A phenylalanine on a loop, its ring lying beside a helix rich in charged side chains, marks the site we are looking at. The target is the archaeal small ribosomal subunit protein eS17, and the binder is a helical miniprotein of 94 residues.

Target sequence: MGKVRTRKVKTLAREILETYKDQISVSFEDNKRLVRSVLQGRFSKRLANRVAGYLTSLAKRTLDTQQQAEETKITEEQQSNVS

Starting binder: SEEELEAELSGGILEAIKEAKSSSDMVDRLADFFEKMAKRVKSSGPRAKAIFRKHKAKALITVLKLLANEEDGEEVVFRFLDRLEEIREELESQ

Backbone model:
Amino acid sequence: MGKVRTRKVKTLAREILETYKDQISVSFEDNKRLVRSVLQGRFSKRLANRVAGYLTSLAKRTLDTQQQAEETKITEEQQSNVS
Amino acid sequence: SEEELEAELSGGILEAIKEAKSSSDMVDRLADFFEKMAKRVKSSGPRAKAIFRKHKAKALITVLKLLANEEDGEEVVFRFLDRLEEIREELESQ
Repeated sequence: MGKVRTRKVKTLAREILETYKDQISVSFEDNKRLVRSVLQGRFSKRLANRVAGYLTSLAKRTLDTQQQAEETKITEEQQSNVS
Repeated sequence: SEEELEAELSGGILEAIKEAKSSSDMVDRLADFFEKMAKRVKSSGPRAKAIFRKHKAKALITVLKLLANEEDGEEVVFRFLDRLEEIREELESQ
């Protein structure tokens, strides 16, 4: 009952991410609003929520990569300025 | 050139939508177009592949909007998603 929708959930989320990457956030509620807007009520609420969940997971991975890069840069600057 | 690729992708999407006789026909035409383009882009560099993925994603969003009020729209979209996954696999195969 739930296994087939996992593949379609991932496919939808990846395509939404590709199109709306500047609007994707780490907030599930924000991403849920975006996904509902994109899907325009055609799919079940349960499926839309799962798409939003996977999309949020992808967004958090992207942010973690950015934060790691920023932390590395900050550490290098701190090392340069240690008094 | 990347500009020529952008124009060719945009034009192919528009043509598929304009020539379609039904929602099923529209997604079949779009999928066939992207399958053909994937075979050409497969041997191209990462920027061409990125442009291809961008337009493929936009096409799905366009299909979702066009089918918003269709009772069978979900079934048509799910069939299109199956085709898009096949096209992704084709683009990424060696």

The binder rests its third and fourth helices against the target, reaching from the loop that carries Phe43 to the helix that carries Lys8, Arg14 and Glu15. All structures and effects on binding here come from computer modelling, and none is measured. Each design modifies the best one so far, which we call the baseline.

## Design 1: Phe78→Gln

With Phe78→Gln in the binder's fourth helix, predicted binding is reduced. The phenylalanine lies against the target's Lys8, Phe43 and Leu47, whereas the glutamine variant cannot be placed reliably. A polar amide probably suits these hydrocarbon surroundings poorly. We keep the starting design.

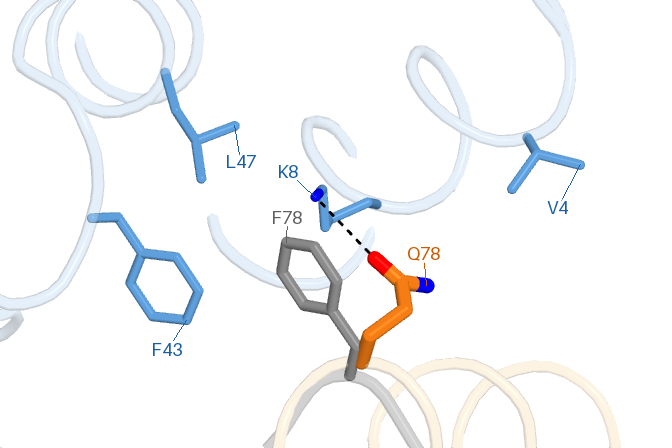
Phe78→Gln near Val4, Lys8, Phe43 and Leu47, with the old side chain in gray, the new one in orange and target residues in blue. Throughout, dashed lines are the polar contacts of just the one model drawn; the description keeps to bonds found in a majority of the models.

## Design 2: Phe78→Leu

Phe78→Leu outperforms the baseline in silico. Leucine gives up the ring's contacts with the target's Phe43 and Leu47, keeps Lys8 and picks up Val4. Taken with the glutamine result, this suggests a position that favors a nonpolar side chain but needs no ring. Leu78 joins the baseline.

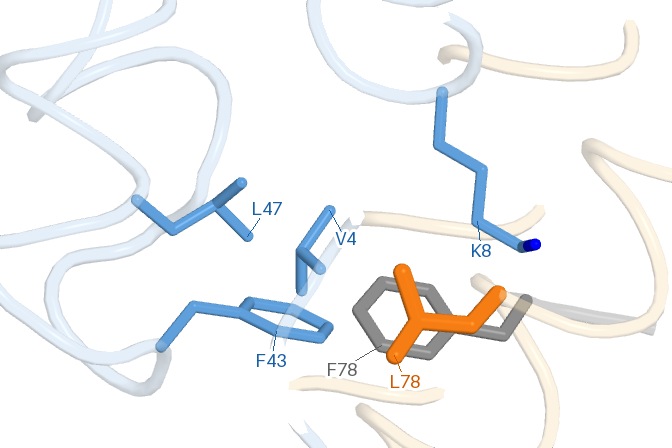
Phe78→Leu with the target's Val4, Lys8, Phe43 and Leu47.

## Design 3: Asn69→Glu

Asn69→Glu leaves predicted binding essentially unchanged. This binder loop residue only grazes the target's Arg42 in either form. We might expect glutamate to pair with arginine, but no salt bridge appears, and Asn69 stays.

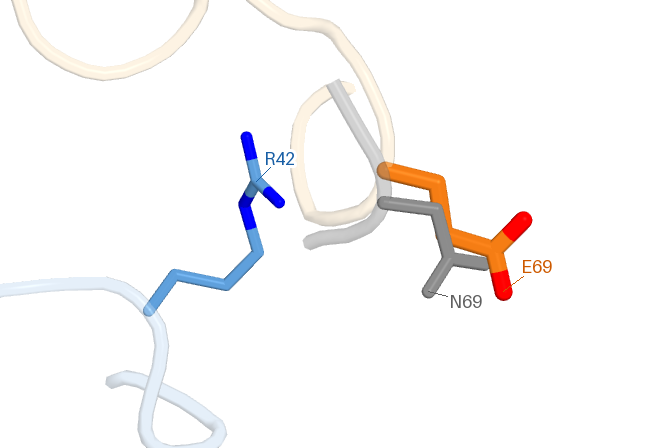
Asn69→Glu beside the target's Arg42.

## Design 4: Ile61→Met

Ile61→Met, in the third helix, is predicted to strengthen binding. Isoleucine touches the target's Thr19 and Tyr20, while methionine lies along Glu15, Ile16 and Thr19. Its longer, unbranched chain plausibly follows the surface of the target helix more closely. We carry Met61 forward.

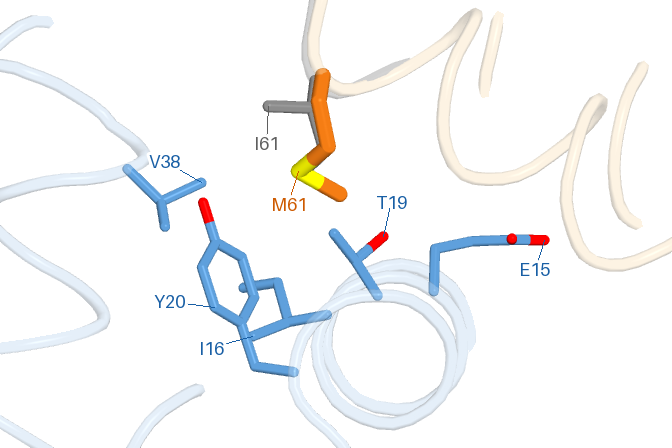
Ile61→Met among the target's Glu15, Ile16, Thr19, Tyr20 and Val38.

## Design 5: Lys56→Ala

Lys56→Ala is markedly inferior by the score. From the binder's third helix, lysine forms a salt bridge with the target's Glu15. Alanine has neither the reach nor the charge for that, which may be why the model no longer settles on a binding arrangement. Lysine is retained.

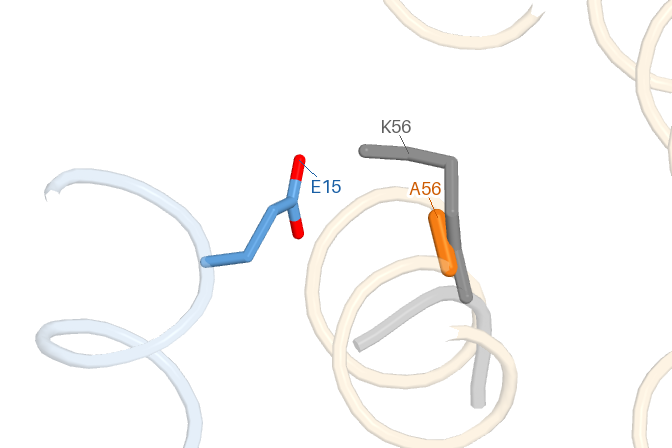
Lys56→Ala opposite the target's Glu15.

## Design 6: Lys54→Arg/Leu64→Ile

Lys54→Arg/Leu64→Ile, both in the third helix, performs about as well as the baseline in silico. Either basic residue at 54 merely brushes the target's Glu18. Ile64 keeps leucine's contact with Leu39 but lacks its hydrogen bond to the backbone of Arg42, and the binder's Met61 gains a contact with Tyr20. These shifts may offset each other or simply matter little. Neither substitution is kept.

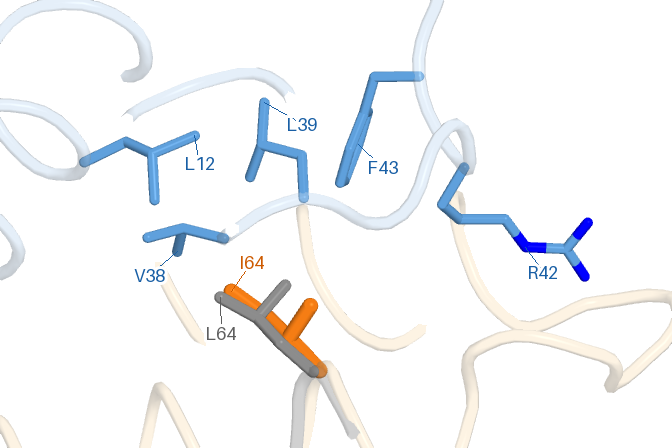
Leu64→Ile with the target's Leu12, Val38, Leu39, Arg42 and Phe43.

## Design 7: Ala68→Gln/Glu74→Leu

For Ala68→Gln/Glu74→Leu, predicted binding is greatly improved. At the end of the third helix, alanine hardly reaches the target's Gln40 and Arg42. Glutamine settles against Gln40 and Phe43, and its backbone makes a hydrogen bond with that of Arg42. The binder's neighboring Asn69 gains a backbone hydrogen bond with Arg42 too.

In the fourth helix, Glu74 touches only Phe43, while leucine adds the target's Met1 and Val4. A likely reading is that the loop is held more closely and a nonpolar patch gets a nonpolar partner. We cannot divide the credit between the two substitutions, and both enter the baseline.

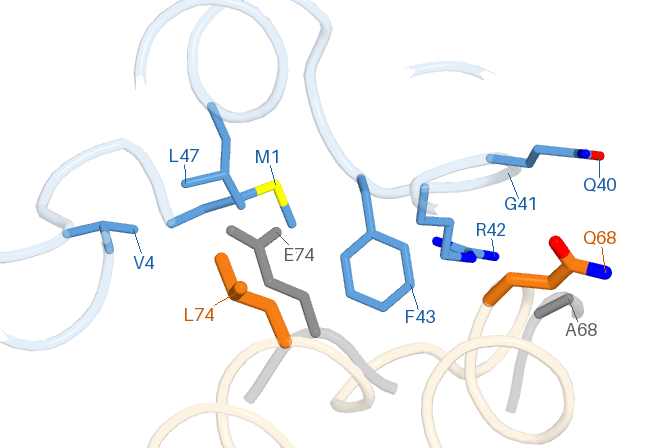
Ala68→Gln/Glu74→Leu with the target's Met1, Val4, Gln40, Arg42 and Phe43.

## Design 8: Lys56→Met

Lys56→Met underperforms badly in silico. Methionine offers much of lysine's length but cannot form the salt bridge to the target's Glu15, and no dependable complex emerges. Since alanine fares similarly, the positive charge seems to be what counts. Lys56 remains.

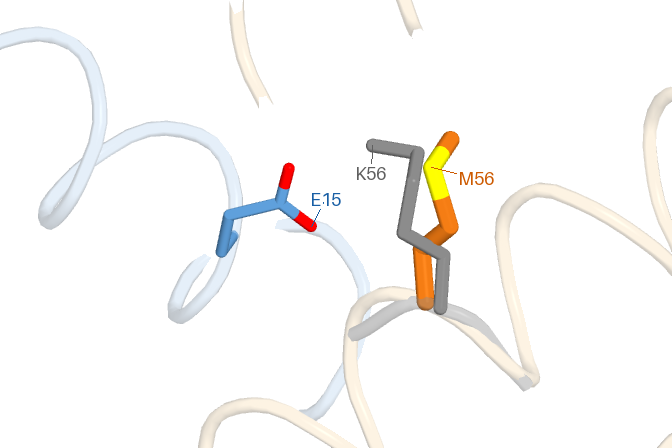
Lys56→Met near the target's Glu15, with the variant overlaid on the earlier design's pose.

## Design 9: Leu64→Ile

Leu64→Ile, now on its own, comes out level with the baseline by the score. Both isomers rest against the target's Leu39 and Phe43, so this spot appears to tolerate a change in branching. We stay with leucine.

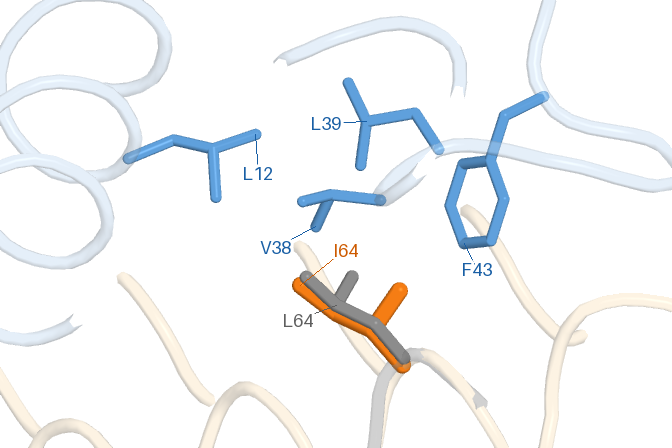
Leu64→Ile with the target's Leu12, Val38, Leu39 and Phe43.

## Design 10: Leu81→Asn

Leu81→Asn is predicted to weaken binding sharply. Leucine extends from the fourth helix onto the target's Thr11 and Leu12, and with asparagine the binder's placement becomes uncertain. The two are close in size, so the likely cost is putting a polar group against a nonpolar surface. Leu81 is kept.

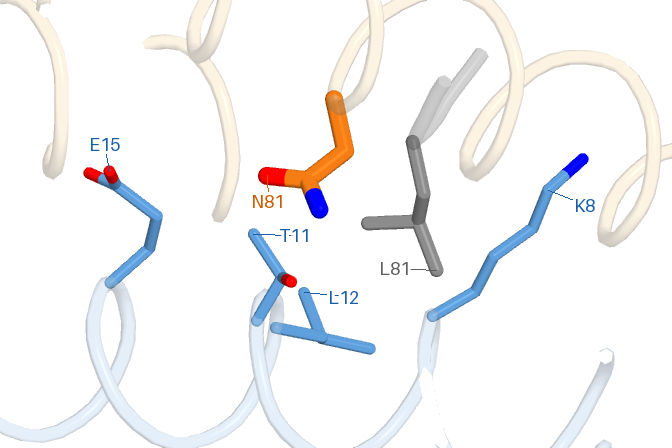
Leu81→Asn facing the target's Lys8, Thr11, Leu12 and Glu15.

## Design 11: Glu85→Leu

Predicted binding is much reduced by Glu85→Leu. One turn along from Leu81, this glutamate makes a hydrogen bond to the target's Thr11 and a salt bridge with Arg14. Leucine can supply neither, and the model finds no convincing fit. The chemistry needed apparently changes within a single helical turn. Glutamate stays.

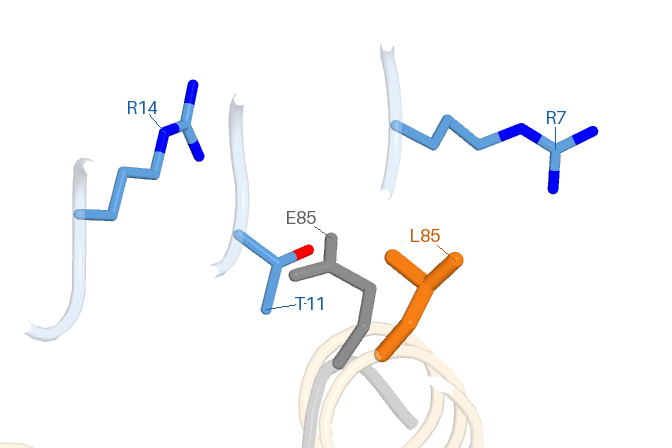
Glu85→Leu near the target's Arg7, Thr11 and Arg14.

## Design 12: Ala57→Glu/Leu74→Val

Ala57→Glu/Leu74→Val is far inferior by the score. In the baseline, Ala57 of the third helix tucks against the target's Glu15 and Glu18, and Leu74 covers Met1, Val4 and Phe43. The variant yields no trustworthy arrangement. Glutamate could crowd and repel its acidic neighbors, and valine could be too short for its patch. Either or both may be responsible, and we take neither forward.

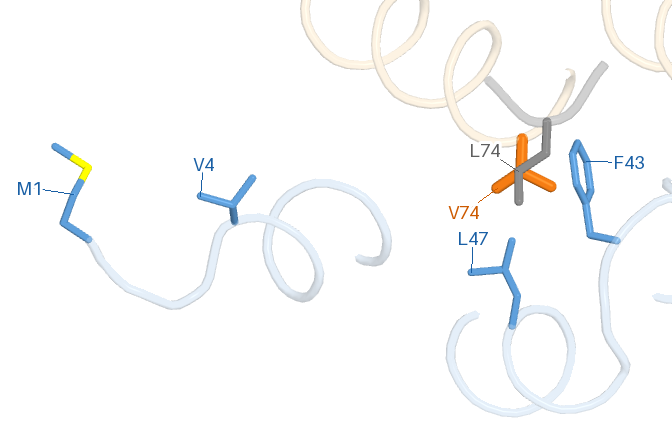
Leu74→Val with the target's Met1, Val4, Phe43 and Leu47.

## Design 13: Lys58→Gln

After Lys58→Gln, predicted binding is about the same. Both side chains only skim the target's Thr19 from the third helix, so this charge seems dispensable. The binder's Leu74 also loses its contact with Met1, at no evident cost. The baseline stands.

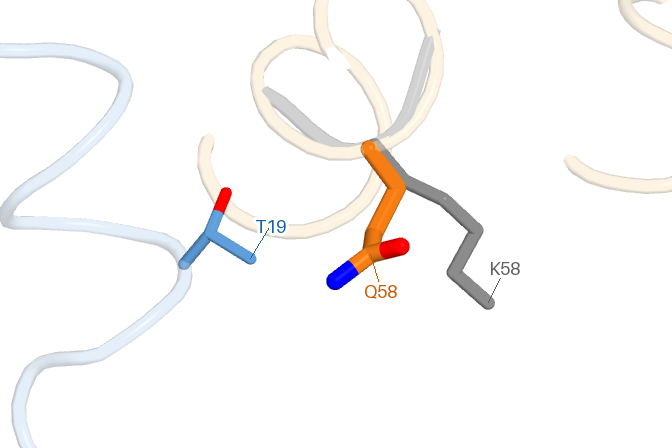
Lys58→Gln beside the target's Thr19.

## Design 14: Lys54→Ser

Lys54→Ser makes no appreciable difference in silico. Serine, like lysine, has only a glancing contact with the target's Glu18. With arginine also tolerated earlier, position 54 looks peripheral, and we leave it as lysine.

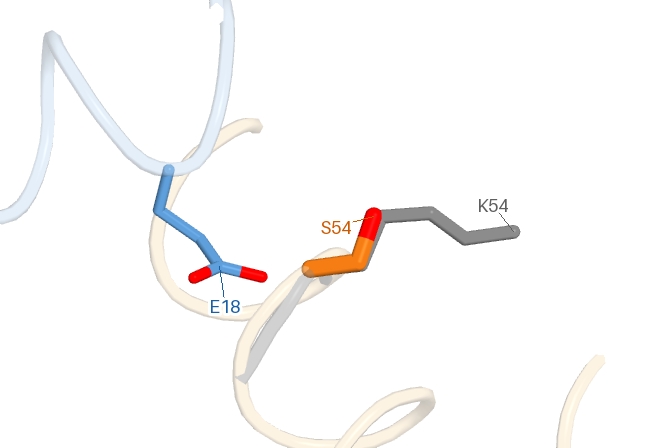
Lys54→Ser near the target's Glu18, with the old binder overlaid on the new pose.

## Design 15: Met61→Phe

Met61→Phe is predicted to weaken binding severely. Methionine by now touches the target's Glu15, Ile16, Thr19 and Tyr20, while the phenylalanine variant has no well-defined placement. All three residues tried here are hydrophobic, so shape probably decides: a rigid ring may not fit where a flexible chain does. We hold on to Met61.

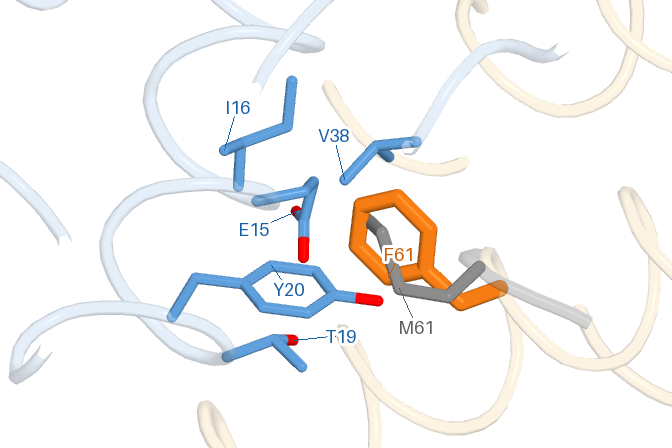
Met61→Phe among the target's Glu15, Ile16, Thr19, Tyr20 and Val38.

## Design 16: Leu74→Gln/Arg88→Leu

Leu74→Gln/Arg88→Leu underperforms the baseline in silico. Gln74 keeps the target's Phe43, adds Leu47 and forms a hydrogen bond to the backbone of Ser44, but lets go of Met1 and Val4. Further along the fourth helix, Leu88 removes a positive charge close to the target's Arg14 yet makes no lasting contact.

Elsewhere, the binder's Arg53 loses Glu18, Ala57 loses Glu15 and Leu81 loses Thr11. The lost packing may outweigh the new hydrogen bond and any relief of repulsion, though we cannot blame either substitution alone. Both are dropped.

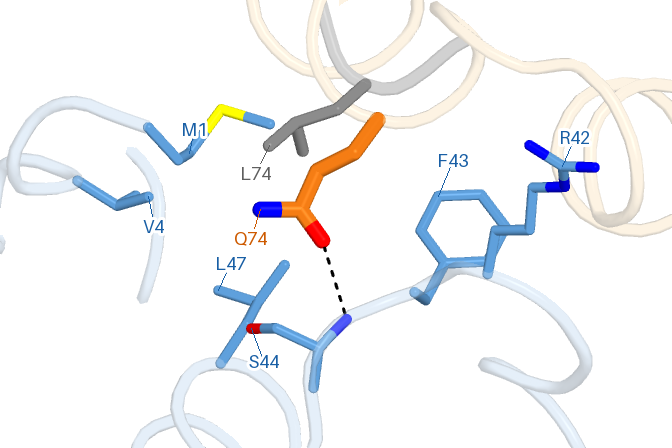
Leu74→Gln with the target's Met1, Val4, Phe43, Ser44 and Leu47.

## What the predictions favor

The best binder overall is design 7, which carries Ile61→Met/Ala68→Gln/Glu74→Leu/Phe78→Leu. It is far superior to the starting design by the score, and its interface is modelled with confidence.

Final binder: SEEELEAELSGGILEAIKEAKSSSDMVDRLADFFEKMAKRVKSSGPRAKAIFRKHKAKALMTVLKLLQNEEDGLEVVLRFLDRLEEIREELESQ

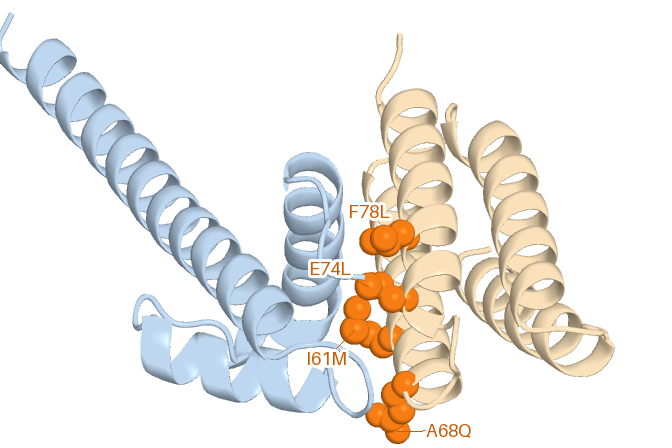
The whole final complex, with the target in pale blue, the binder in pale orange and the side chains that differ from the start as orange spheres.

For this target, the predictions favor an aliphatic core. The binder's Leu64, Leu74 and Val77 gather around the target's Phe43, Leu78 meets Val4 and Lys8, and Leu81 covers Thr11 and Leu12. Position 61 does best with flexible methionine, and 64 accepts leucine or isoleucine. Gln68, supported only as a pair with Leu74, lies along the target's loop.

Around that core, they favor matched charges: a positive side chain at binder position 56 for the target's Glu15, and glutamate at 85 for Thr11 and Arg14. The binder's Asp82 and Glu89 also pair with Lys8 and Arg7, although neither is tested by substitution. Positions 54, 58 and 69 tolerate the changes tried.

The modelling argues against polar amides at 78 or 81, a phenylalanine ring at 61, and nonpolar replacements at 56 or 85. With less certainty, since these come only in pairs, it also discourages an acid at 57 and a shorter or polar side chain at 74.